# Fitting a nanobody to the helical face of a DUF4404 protein

## The target surface

The nanobody considered here covers a helical surface on a DUF4404 domain-containing protein from Chlorobiaceae, where nonpolar side chains lie among glutamines, a histidine and charged residues. All structures and effects on binding are computed rather than measured, and they may be mistaken.

Target sequence: MEKQRLRELLKQLHQELEQTNTVDESTGEVLADLKEDINRLVQEETTIEDEQEGLTERLNDAVGHFEEDHPKLSMVMQHVLDSLARMGF

Starting nanobody (VHH) sequence: DVQLVESGGGLVQAGGSLRLSCAASGFTFSDYFMYWGRQAPGKGREWVSFITAYNDNPAYASSVKGRFTISRDNAKNTLYLQMNNLKPEDTALYYCAKASLGPLGGFEYSWGQGTQVTVSS

Co-folded model of the target and the binder:
């Protein structure tokens, strides 16, 4: 089921975000925003349908920030984006 | 079952080019991200590149960006890696992979046997 796959990917992304450290202020702000959004989705405090536009936009902006220094995190972000696109978002 | 068979490796002089292929079977190729990784002697596995499933969007490790190009041909179930301007430090066993989400989180990879690339000075 596409929704369940996305939830599993979001849990993986949450894990990677929690383990990621940065000293760069702008990357830190992107990281903090993503952590907040992903945590709400993982805790089921909101729905994918309500959050997908903001999440998609933030992930698209963030992939470049993390690609070189945090390749595993960037990779998980791309999996989430790909899953969202398959669902029509 | 999943089969990944790499080919196209060999001995090449620095500055040269090689094109690797990965023939895939046993799964719906177009549904999965596909990966190239490499392992040099005495080092752990290093990711090289991946390509997404839906829009064929590539990503690259910083060490190969601008020199390597990943692509896929879903009609032929084949993944490619074009390697240009090769350097001795690119010498490694190159393998392709398919990733699945593991039961405890994280990605589990199915790898091929690999193809050896040796770049001489």
């Amino acid at each position: 089921m596409e929704k369940q796959r996305l939830r599993e990917l979001l849990k993986q992304l949450h894990q990677e975000l929690e383990q990621t450290n940065t000293v760069d202020e702008s990357t830190g702000e992107v990281l903090a925003d993503l952590k907040e959004d992903i945590n709400r989705l993982v805790q089921e405090e909101t729905t994918i349908e309500d959050e997908q536009e903001g999440l998609t936009e933030r992930l698209n902006d963030a992939v470049g920030h993390f690609e070189e220094d945090h390749p595993k995190l960037s990779m998980v972000m791309q999996h989430v984006l790909d899953s969202l696109a398959r669902m029509g978002f | 079952d999943v089969q990944l068979v790499e080919s196209g490796g060999g001995l090449v002089q620095a500055g040269g080019s090689l094109r690797l292929s990965c023939a895939a079977s046993g799964f719906t190729f177009s549904d999965y991200f596909m990966y190239w990784g490499r392992q040099a002697p005495g080092k752990g596995r290093e990711w090289v590149s991946f390509i997404t499933a839906y829009n064929d969007n590539p990503a690259y490790a910083s060490s190969v960006k601008g020199r390597f190009t990943i692509s896929r041909d879903n009609a032929k179930n084949t993944l490619y890696l074009q390697m240009n301007n090769l350097k001795p430090e690119d010498t490694a066993l190159y393998y392709c992979a398919k990733a699945s989400l593991g039961p405890l989180g994280g990605f589990e990879y199915s790898w091929g046997q690999g193809t050896q690339v040796t770049v001489s000075s």

Numbering runs sequentially along each chain and follows no antibody scheme. At the start, the binder's Phe33, Tyr35, Trp47, Phe50 and Phe107 form an aromatic cover over the target helix that carries Met75, Gln78 and His79. Further along that helix, binder Asp31 and Tyr54 meet the patch formed by target Asp82, Ala85 and Arg86. Elsewhere, binder Lys65 forms a salt bridge with target Glu67, and the CDR3 loop reaches target Glu8 and Gln12.

Each candidate is made from, and compared with, the best design so far, called the current lead.

## Contacts from CDR2 and CDR3

Candidate 1 changes binder Tyr54 to Ile in CDR2, and predicted binding is about the same. Both residues hydrogen-bond through the backbone to target Asp82 and rest against Ala85 and Arg86. Isoleucine adds packing against Asp82, while binder Trp47 loses contact with target Met75. The aromatic ring appears dispensable, but the starting design remains the current lead.

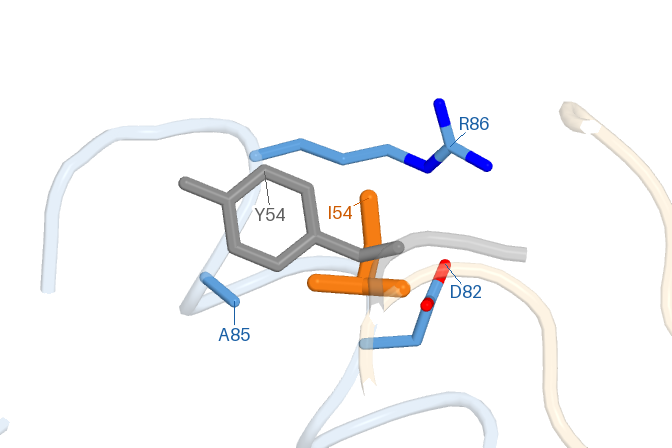
Binder Tyr54 to Ile, with the old side chain in gray, the new one in orange, and target Asp82, Ala85 and Arg86 in blue. Dashes in these pictures mark polar contacts in a single prediction; the text goes by what most predictions agree on, which may be fewer bonds.

Candidate 2, binder Phe50 to Ile in CDR2, is predicted to destabilize the complex. Phenylalanine lies against target Met75 and Gln78, whereas the isoleucine cannot be placed reliably. A shorter, branched side chain probably fails to cover the same surface as the flat ring, though its actual contacts are uncertain.

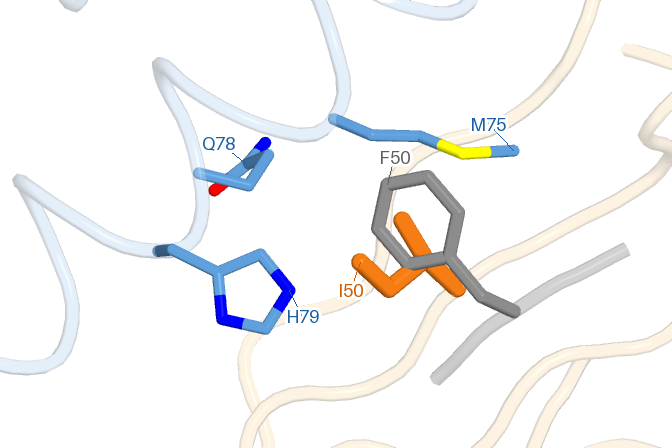
Binder Phe50 to Ile, beside target Met75, Gln78 and His79.

Changing binder Leu101 to Pro in CDR3 leaves predicted binding essentially unchanged in candidate 3. Leucine touches target Glu8; proline instead meets Leu9 and His79. Binder Ser62 gains contact with target Glu68, and binder Phe107 with target Met75, but binder Tyr35 loses its hydrogen bond to His79 and binder Trp47 leaves Met75. These shifts may cancel, and the edit is not kept.

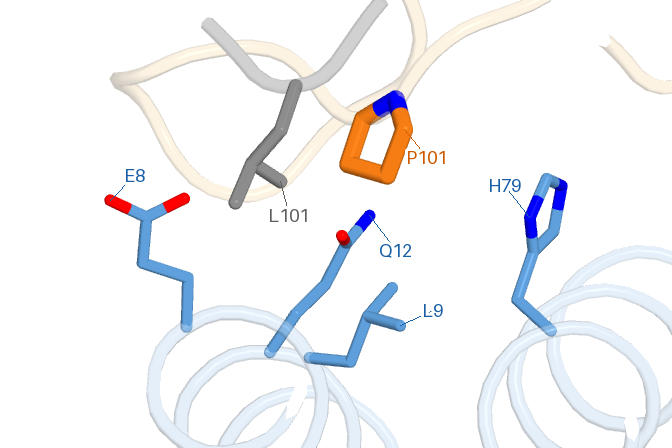
Binder Leu101 to Pro, with target Glu8, Leu9, Gln12 and His79.

Candidate 4 takes binder Gly106 to Arg, also in CDR3, and predicted binding is weaker. Glycine makes a backbone hydrogen bond to target Gln12, while the position of the arginine is uncertain. Glycine needs little room and permits unusual backbone angles, so a large replacement may disturb the loop's approach to the target.

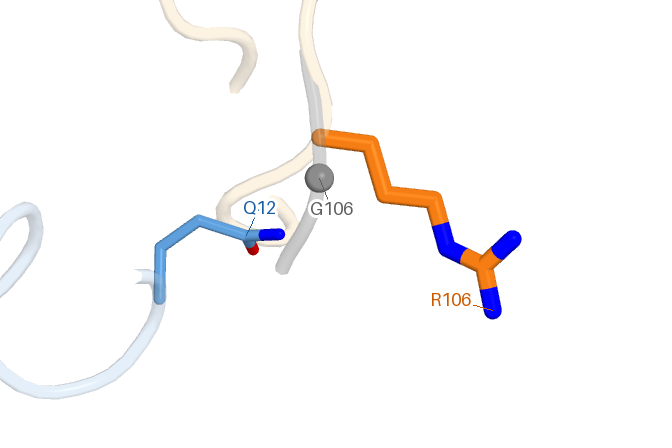
Binder Gly106 to Arg, near target Gln12.

## Around target Asp82 and Met75

In candidate 5, the edit of binder Asn55 to Leu in CDR2 is predicted to stabilize the complex. Asparagine only grazes target Asp82. Leucine settles against Asp82 and Ala85 and makes a backbone hydrogen bond to Asp82. The likely benefit is a nonpolar side chain that covers the alanine's methyl group while the backbone serves the polar neighbor. This candidate becomes the current lead.

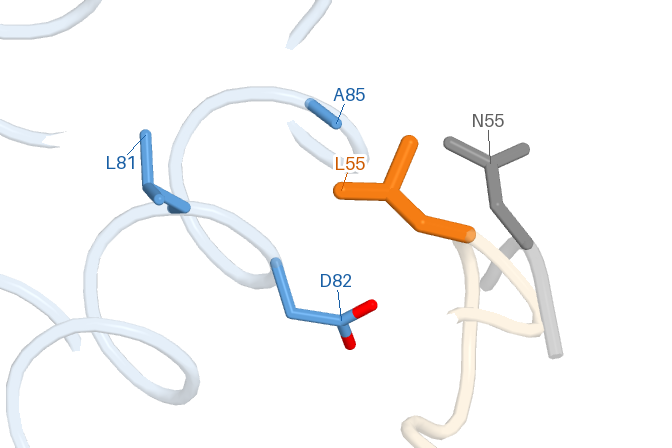
Binder Asn55 to Leu, with target Leu81, Asp82 and Ala85.

Candidate 6 combines binder Tyr54 to Ile with Ala99 to Leu in CDR3, and the pair is predicted to boost binding. Ala99 has no stable partner, whereas leucine reaches target Met75 and His79. Ile54 keeps the tyrosine's contacts and adds packing against target Asp82. Binder Leu55 now reaches target Leu81 and binder Tyr60 gains a backbone hydrogen bond to target Glu67, although binder Gly106 loses its bond to target Gln12.

Ile54 alone makes little difference in candidate 1, which suggests that position 99 matters. That design lacks Leu55, however, so the credit cannot be firmly divided. Both edits pass into the current lead.

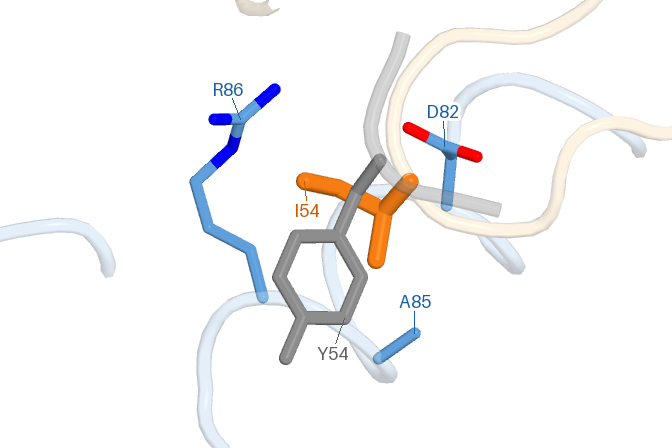
Binder Tyr54 to Ile in candidate 6, with target Asp82, Ala85 and Arg86.

Candidate 7 changes binder Leu99 to Val, and predicted binding is stronger. Valine keeps the contact with target Met75 and gives up His79. Meanwhile, binder Phe33 gains contact with Met75, and binder Gly106 recovers its hydrogen bond to target Gln12. The smaller side chain seems to fill the space while letting other residues seat properly. Val99 joins Ile54 and Leu55 in the current lead.

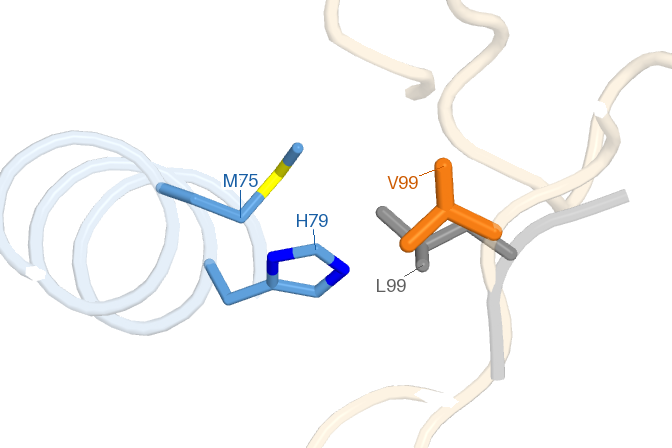
Binder Leu99 to Val, beside target Met75 and His79.

Candidate 8, binder Phe33 to Trp in CDR1, is predicted to diminish binding greatly. Phenylalanine sits among target Met75, Gln78, His79 and Asp82, but no dependable placement emerges for tryptophan. Its double ring is plausibly too large for this site, even though it preserves aromatic character.

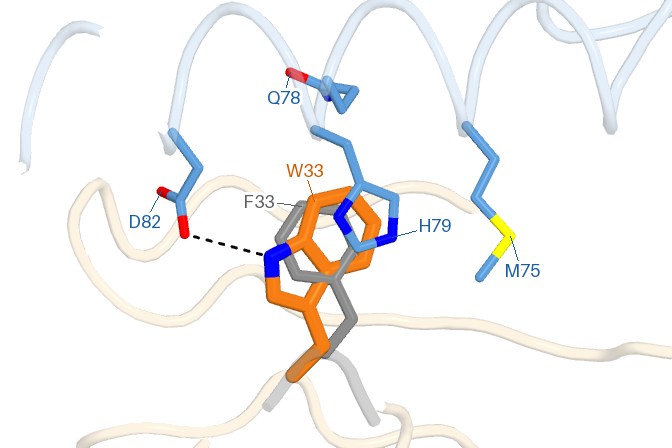
Binder Phe33 to Trp, with target Met75, Gln78, His79 and Asp82.

With binder Ile54 to Asp, candidate 9 has weaker predicted binding. The backbone hydrogen bond to target Asp82 survives, and the aspartate forms a salt bridge with target Arg86. However, binder Asp31 loses the salt bridge it makes with Arg86 in the current lead, packing against target Ala85 and Arg86 disappears, and the new negative charge sits close to Asp82. Exchanging one salt bridge for another probably cannot offset the repulsion and lost packing.

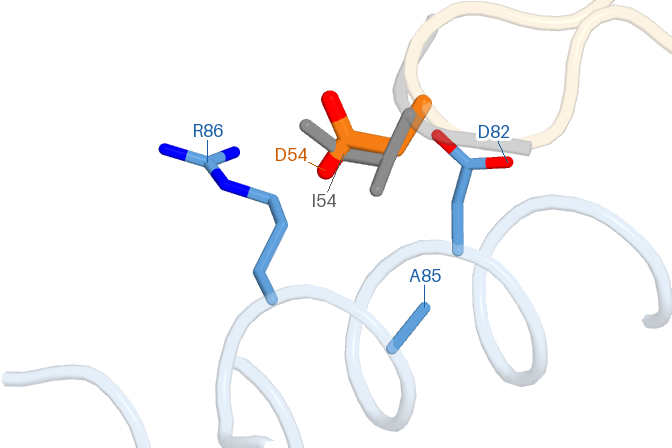
Binder Ile54 to Asp, among target Asp82, Ala85 and Arg86.

## CDR1 and the neighboring loops

Candidate 10 pairs binder Phe33 to Thr with Leu55 to Asp and is predicted to destabilize the complex severely. Of the ring's partners, threonine retains only target His79, and Asp55 makes no lasting contact. Binder Ile54 also loses its hydrogen bond to target Asp82, binder Asp31 its bridge to target Arg86, and binder Trp47 its contact with target Glu67. Both edits remove nonpolar surface, so either could contribute.

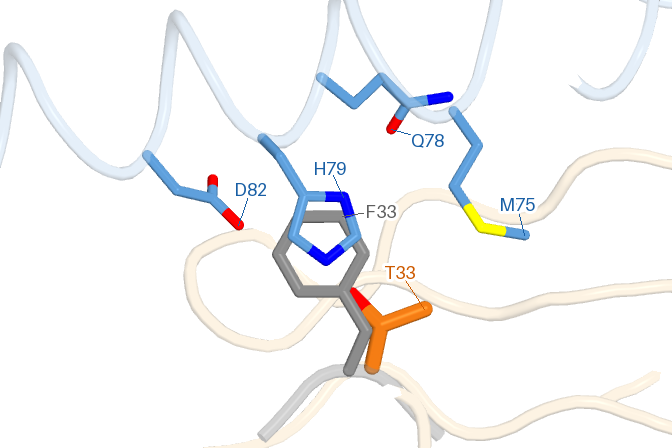
Binder Phe33 to Thr, with target Met75, Gln78, His79 and Asp82.

Binder Leu101 to Met, in candidate 11, makes no appreciable difference to predicted binding. In the current lead the leucine rests on target Leu9, and methionine does likewise. Together with the proline result, this suggests a position that tolerates varied nonpolar shapes. Leu101 stays.

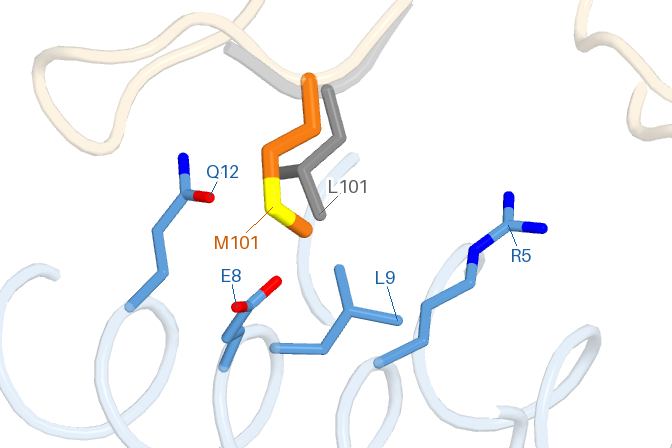
Binder Leu101 to Met, with target Arg5, Glu8, Leu9 and Gln12.

Candidate 12 carries binder Phe33 to Tyr and, in CDR2, Ala53 to Glu; predicted binding is much weaker. Tyrosine keeps the ring's contacts and adds hydrogen bonds to the backbone of target Gln78 and His79. Where alanine scarcely reaches target Asp82, glutamate brings a like charge close to it and pairs with target Arg86. Binder Asp31 loses its bridge to that arginine, and binder Ile54 and Leu55 lose target Ala85 and Leu81, respectively. Charge repulsion, crowding by the hydroxyl, or both may be responsible.

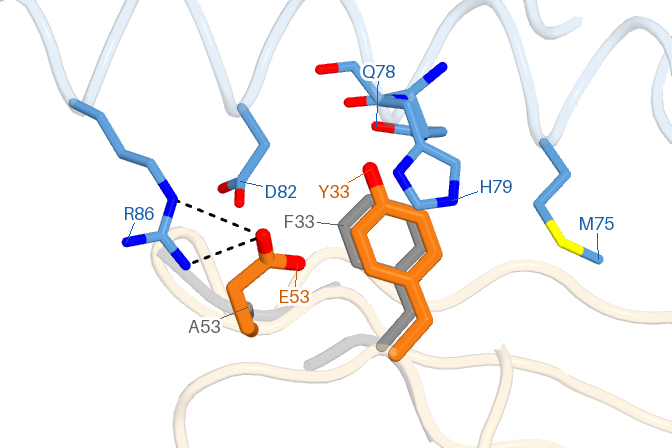
Binder Phe33 to Tyr and Ala53 to Glu, with target Met75, Gln78, His79, Asp82 and Arg86.

Candidate 13 changes binder Leu55 to Phe, and predicted binding holds roughly steady. Phenylalanine touches target Ala85 but lacks leucine's contacts with Leu81 and Asp82, including the backbone hydrogen bond. The contacts do not explain why these losses cost so little, unless covering Ala85 is the main task here. The current lead keeps Leu55.

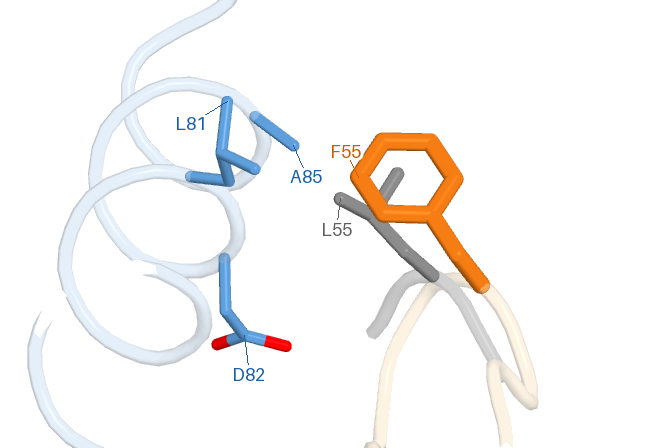
Binder Leu55 to Phe, beside target Leu81, Asp82 and Ala85.

In candidate 14, binder Ala53 to Arg and Leu55 to Asn together are predicted to diminish binding sharply. Unlike alanine, arginine lies against target Asp82 and Arg86, forming a salt bridge with the first but bringing positive charge near the second. Binder Asp31 loses its bridge to Arg86, and Asn55 holds none of leucine's contacts. Reversing the edit of candidate 5 probably accounts for some of the loss, while the arginine's share is unresolved.

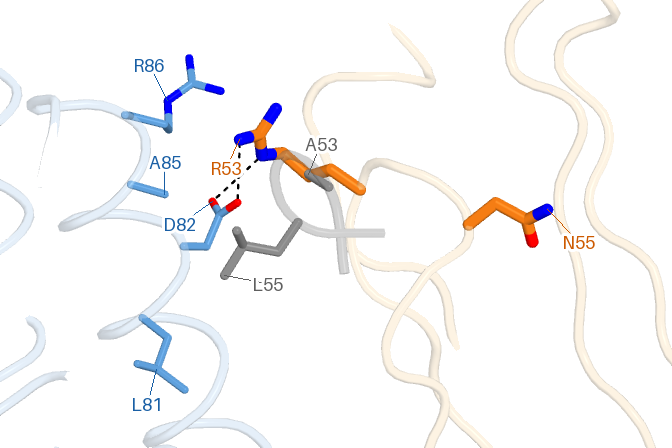
Binder Ala53 to Arg and Leu55 to Asn, with target Leu81, Asp82, Ala85 and Arg86.

Candidate 15 takes binder Phe33 to Gln, and predicted binding is far weaker. Glutamine touches and hydrogen-bonds to target His79 but gives up Met75, Gln78 and Asp82. Binder Val99 leaves target Met75, and binder Trp47 leaves target Glu67. New hydrogen bonds, from the backbone of binder Ala53 to Asp82 and from binder Asn57 to Gln78, apparently cannot replace a well-fitted ring.

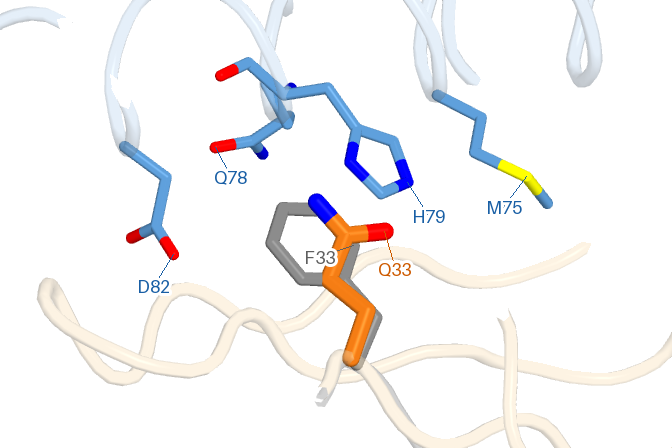
Binder Phe33 to Gln, with target Met75, Gln78, His79 and Asp82.

## The flanks of CDR3

For candidate 16, binder Val99 to Ile, the predicted stability of the complex is much the same. Both side chains branch close to the backbone and both contact target Met75. The extra carbon seems to be accommodated without adding anything useful, and Val99 is retained.

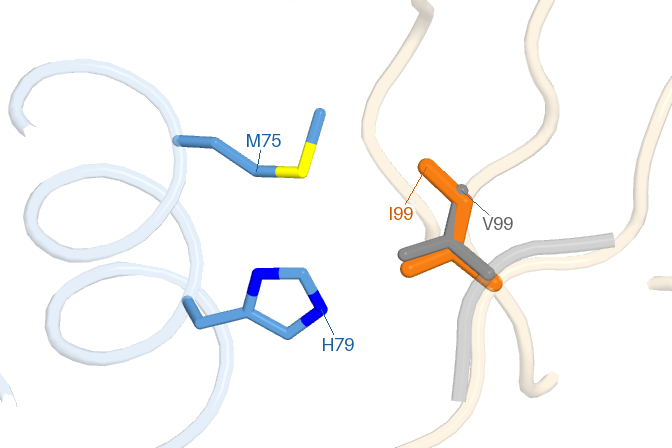
Binder Val99 to Ile, beside target Met75 and His79.

Candidate 17 joins binder Phe33 to Asn with Gly106 to Tyr and is predicted to destabilize the complex greatly. Asparagine keeps only target His79, to which it hydrogen-bonds. Tyrosine merely brushes target Gln12 and Gln15, without glycine's backbone bond. Binder Thr52 and Ala53 gain contacts with target Asp82, but binder Trp47 and Ala59 leave target Glu67, and binder Val99 shifts from target Met75 to His79. Single edits at both positions weaken predicted binding in earlier candidates, so both may contribute here.

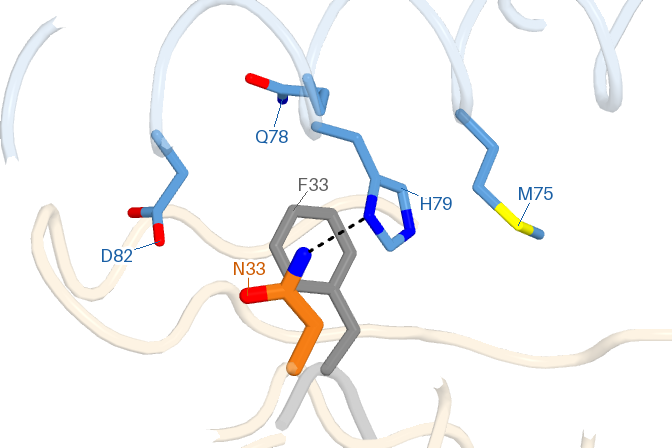
Binder Phe33 to Asn, with target Met75, Gln78, His79 and Asp82.

Changing binder Tyr109 to Phe in CDR3 leaves candidate 18 about level with the current lead in predicted binding. Tyrosine only skims target Met75, and phenylalanine has no persistent target contact. Binder Ala53 gains a backbone hydrogen bond to target Asp82, while binder Val99 loses Met75. The hydroxyl appears unimportant, and the edit is not carried forward.

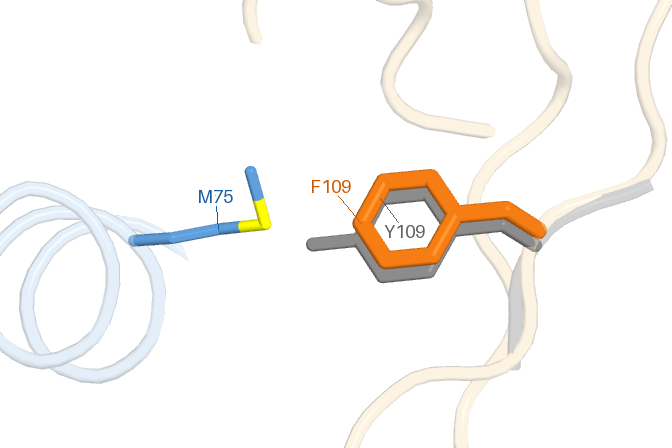
Binder Tyr109 to Phe, with target Met75.

Candidate 19 combines binder Ile54 to Leu with Tyr109 to Asn, which is predicted to diminish binding. Leucine preserves the backbone bond to target Asp82 and the contacts with Ala85 and Arg86, but no longer packs against Asp82. Asn109 lacks even the tyrosine's marginal contact. Binder Phe107 gains target Lys72, while binder Gly106 loses its bond to target Gln12. A ring at position 109 may support CDR3, or isoleucine may fit better at 54; this pair cannot distinguish the two.

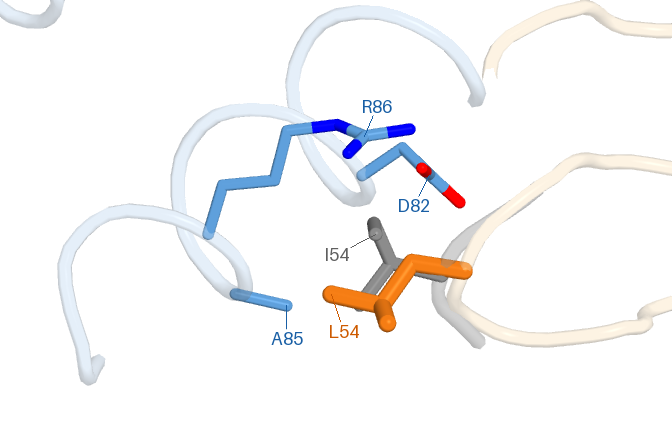
Binder Ile54 to Leu, with target Asp82, Ala85 and Arg86.

## The interface as a whole

The best design overall is candidate 7, whose predicted binding is much stronger than that of the start and whose interface is modelled with confidence. It differs from the starting nanobody by Tyr54 to Ile, Asn55 to Leu and Ala99 to Val.

Final nanobody sequence: DVQLVESGGGLVQAGGSLRLSCAASGFTFSDYFMYWGRQAPGKGREWVSFITAILDNPAYASSVKGRFTISRDNAKNTLYLQMNNLKPEDTALYYCAKVSLGPLGGFEYSWGQGTQVTVSS

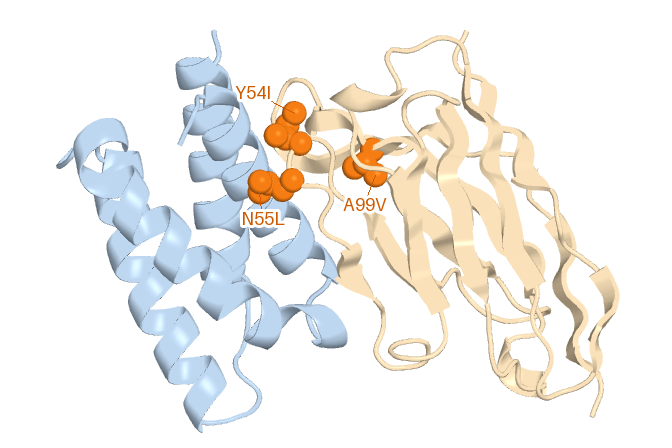
The final complex, with the target in pale blue, the binder in pale orange, and side chains that differ from the start as orange spheres.

The predictions favor closely fitted nonpolar packing along the target helix from Met75 to Arg86. Binder position 33 is the most demanding of those tested: phenylalanine spans target Met75, Gln78, His79 and Asp82, and every candidate that replaces it fares far worse. Phenylalanine is also preferred to isoleucine at binder position 50, while position 99 is best served by valine or isoleucine against Met75.

Near target Ala85, the predictions favor hydrophobic side chains, such as isoleucine at binder position 54 and leucine or phenylalanine at 55, with the loop's backbone supplying hydrogen bonding to target Asp82. They also favor keeping binder Gly106 beside target Gln12. Binder position 101 accepts several nonpolar residues, and 109 accepts tyrosine or phenylalanine.

The predictions disfavor every candidate that puts a charge at binder positions 53 to 55, although only Asp54 is tested alone. Target Asp82 and Arg86 lie close together, so a charge attracted to one risks repelling the other and displacing the salt bridge from binder Asp31. On this surface, the edits to avoid are those that give up well-fitted packing for a new hydrogen bond or salt bridge.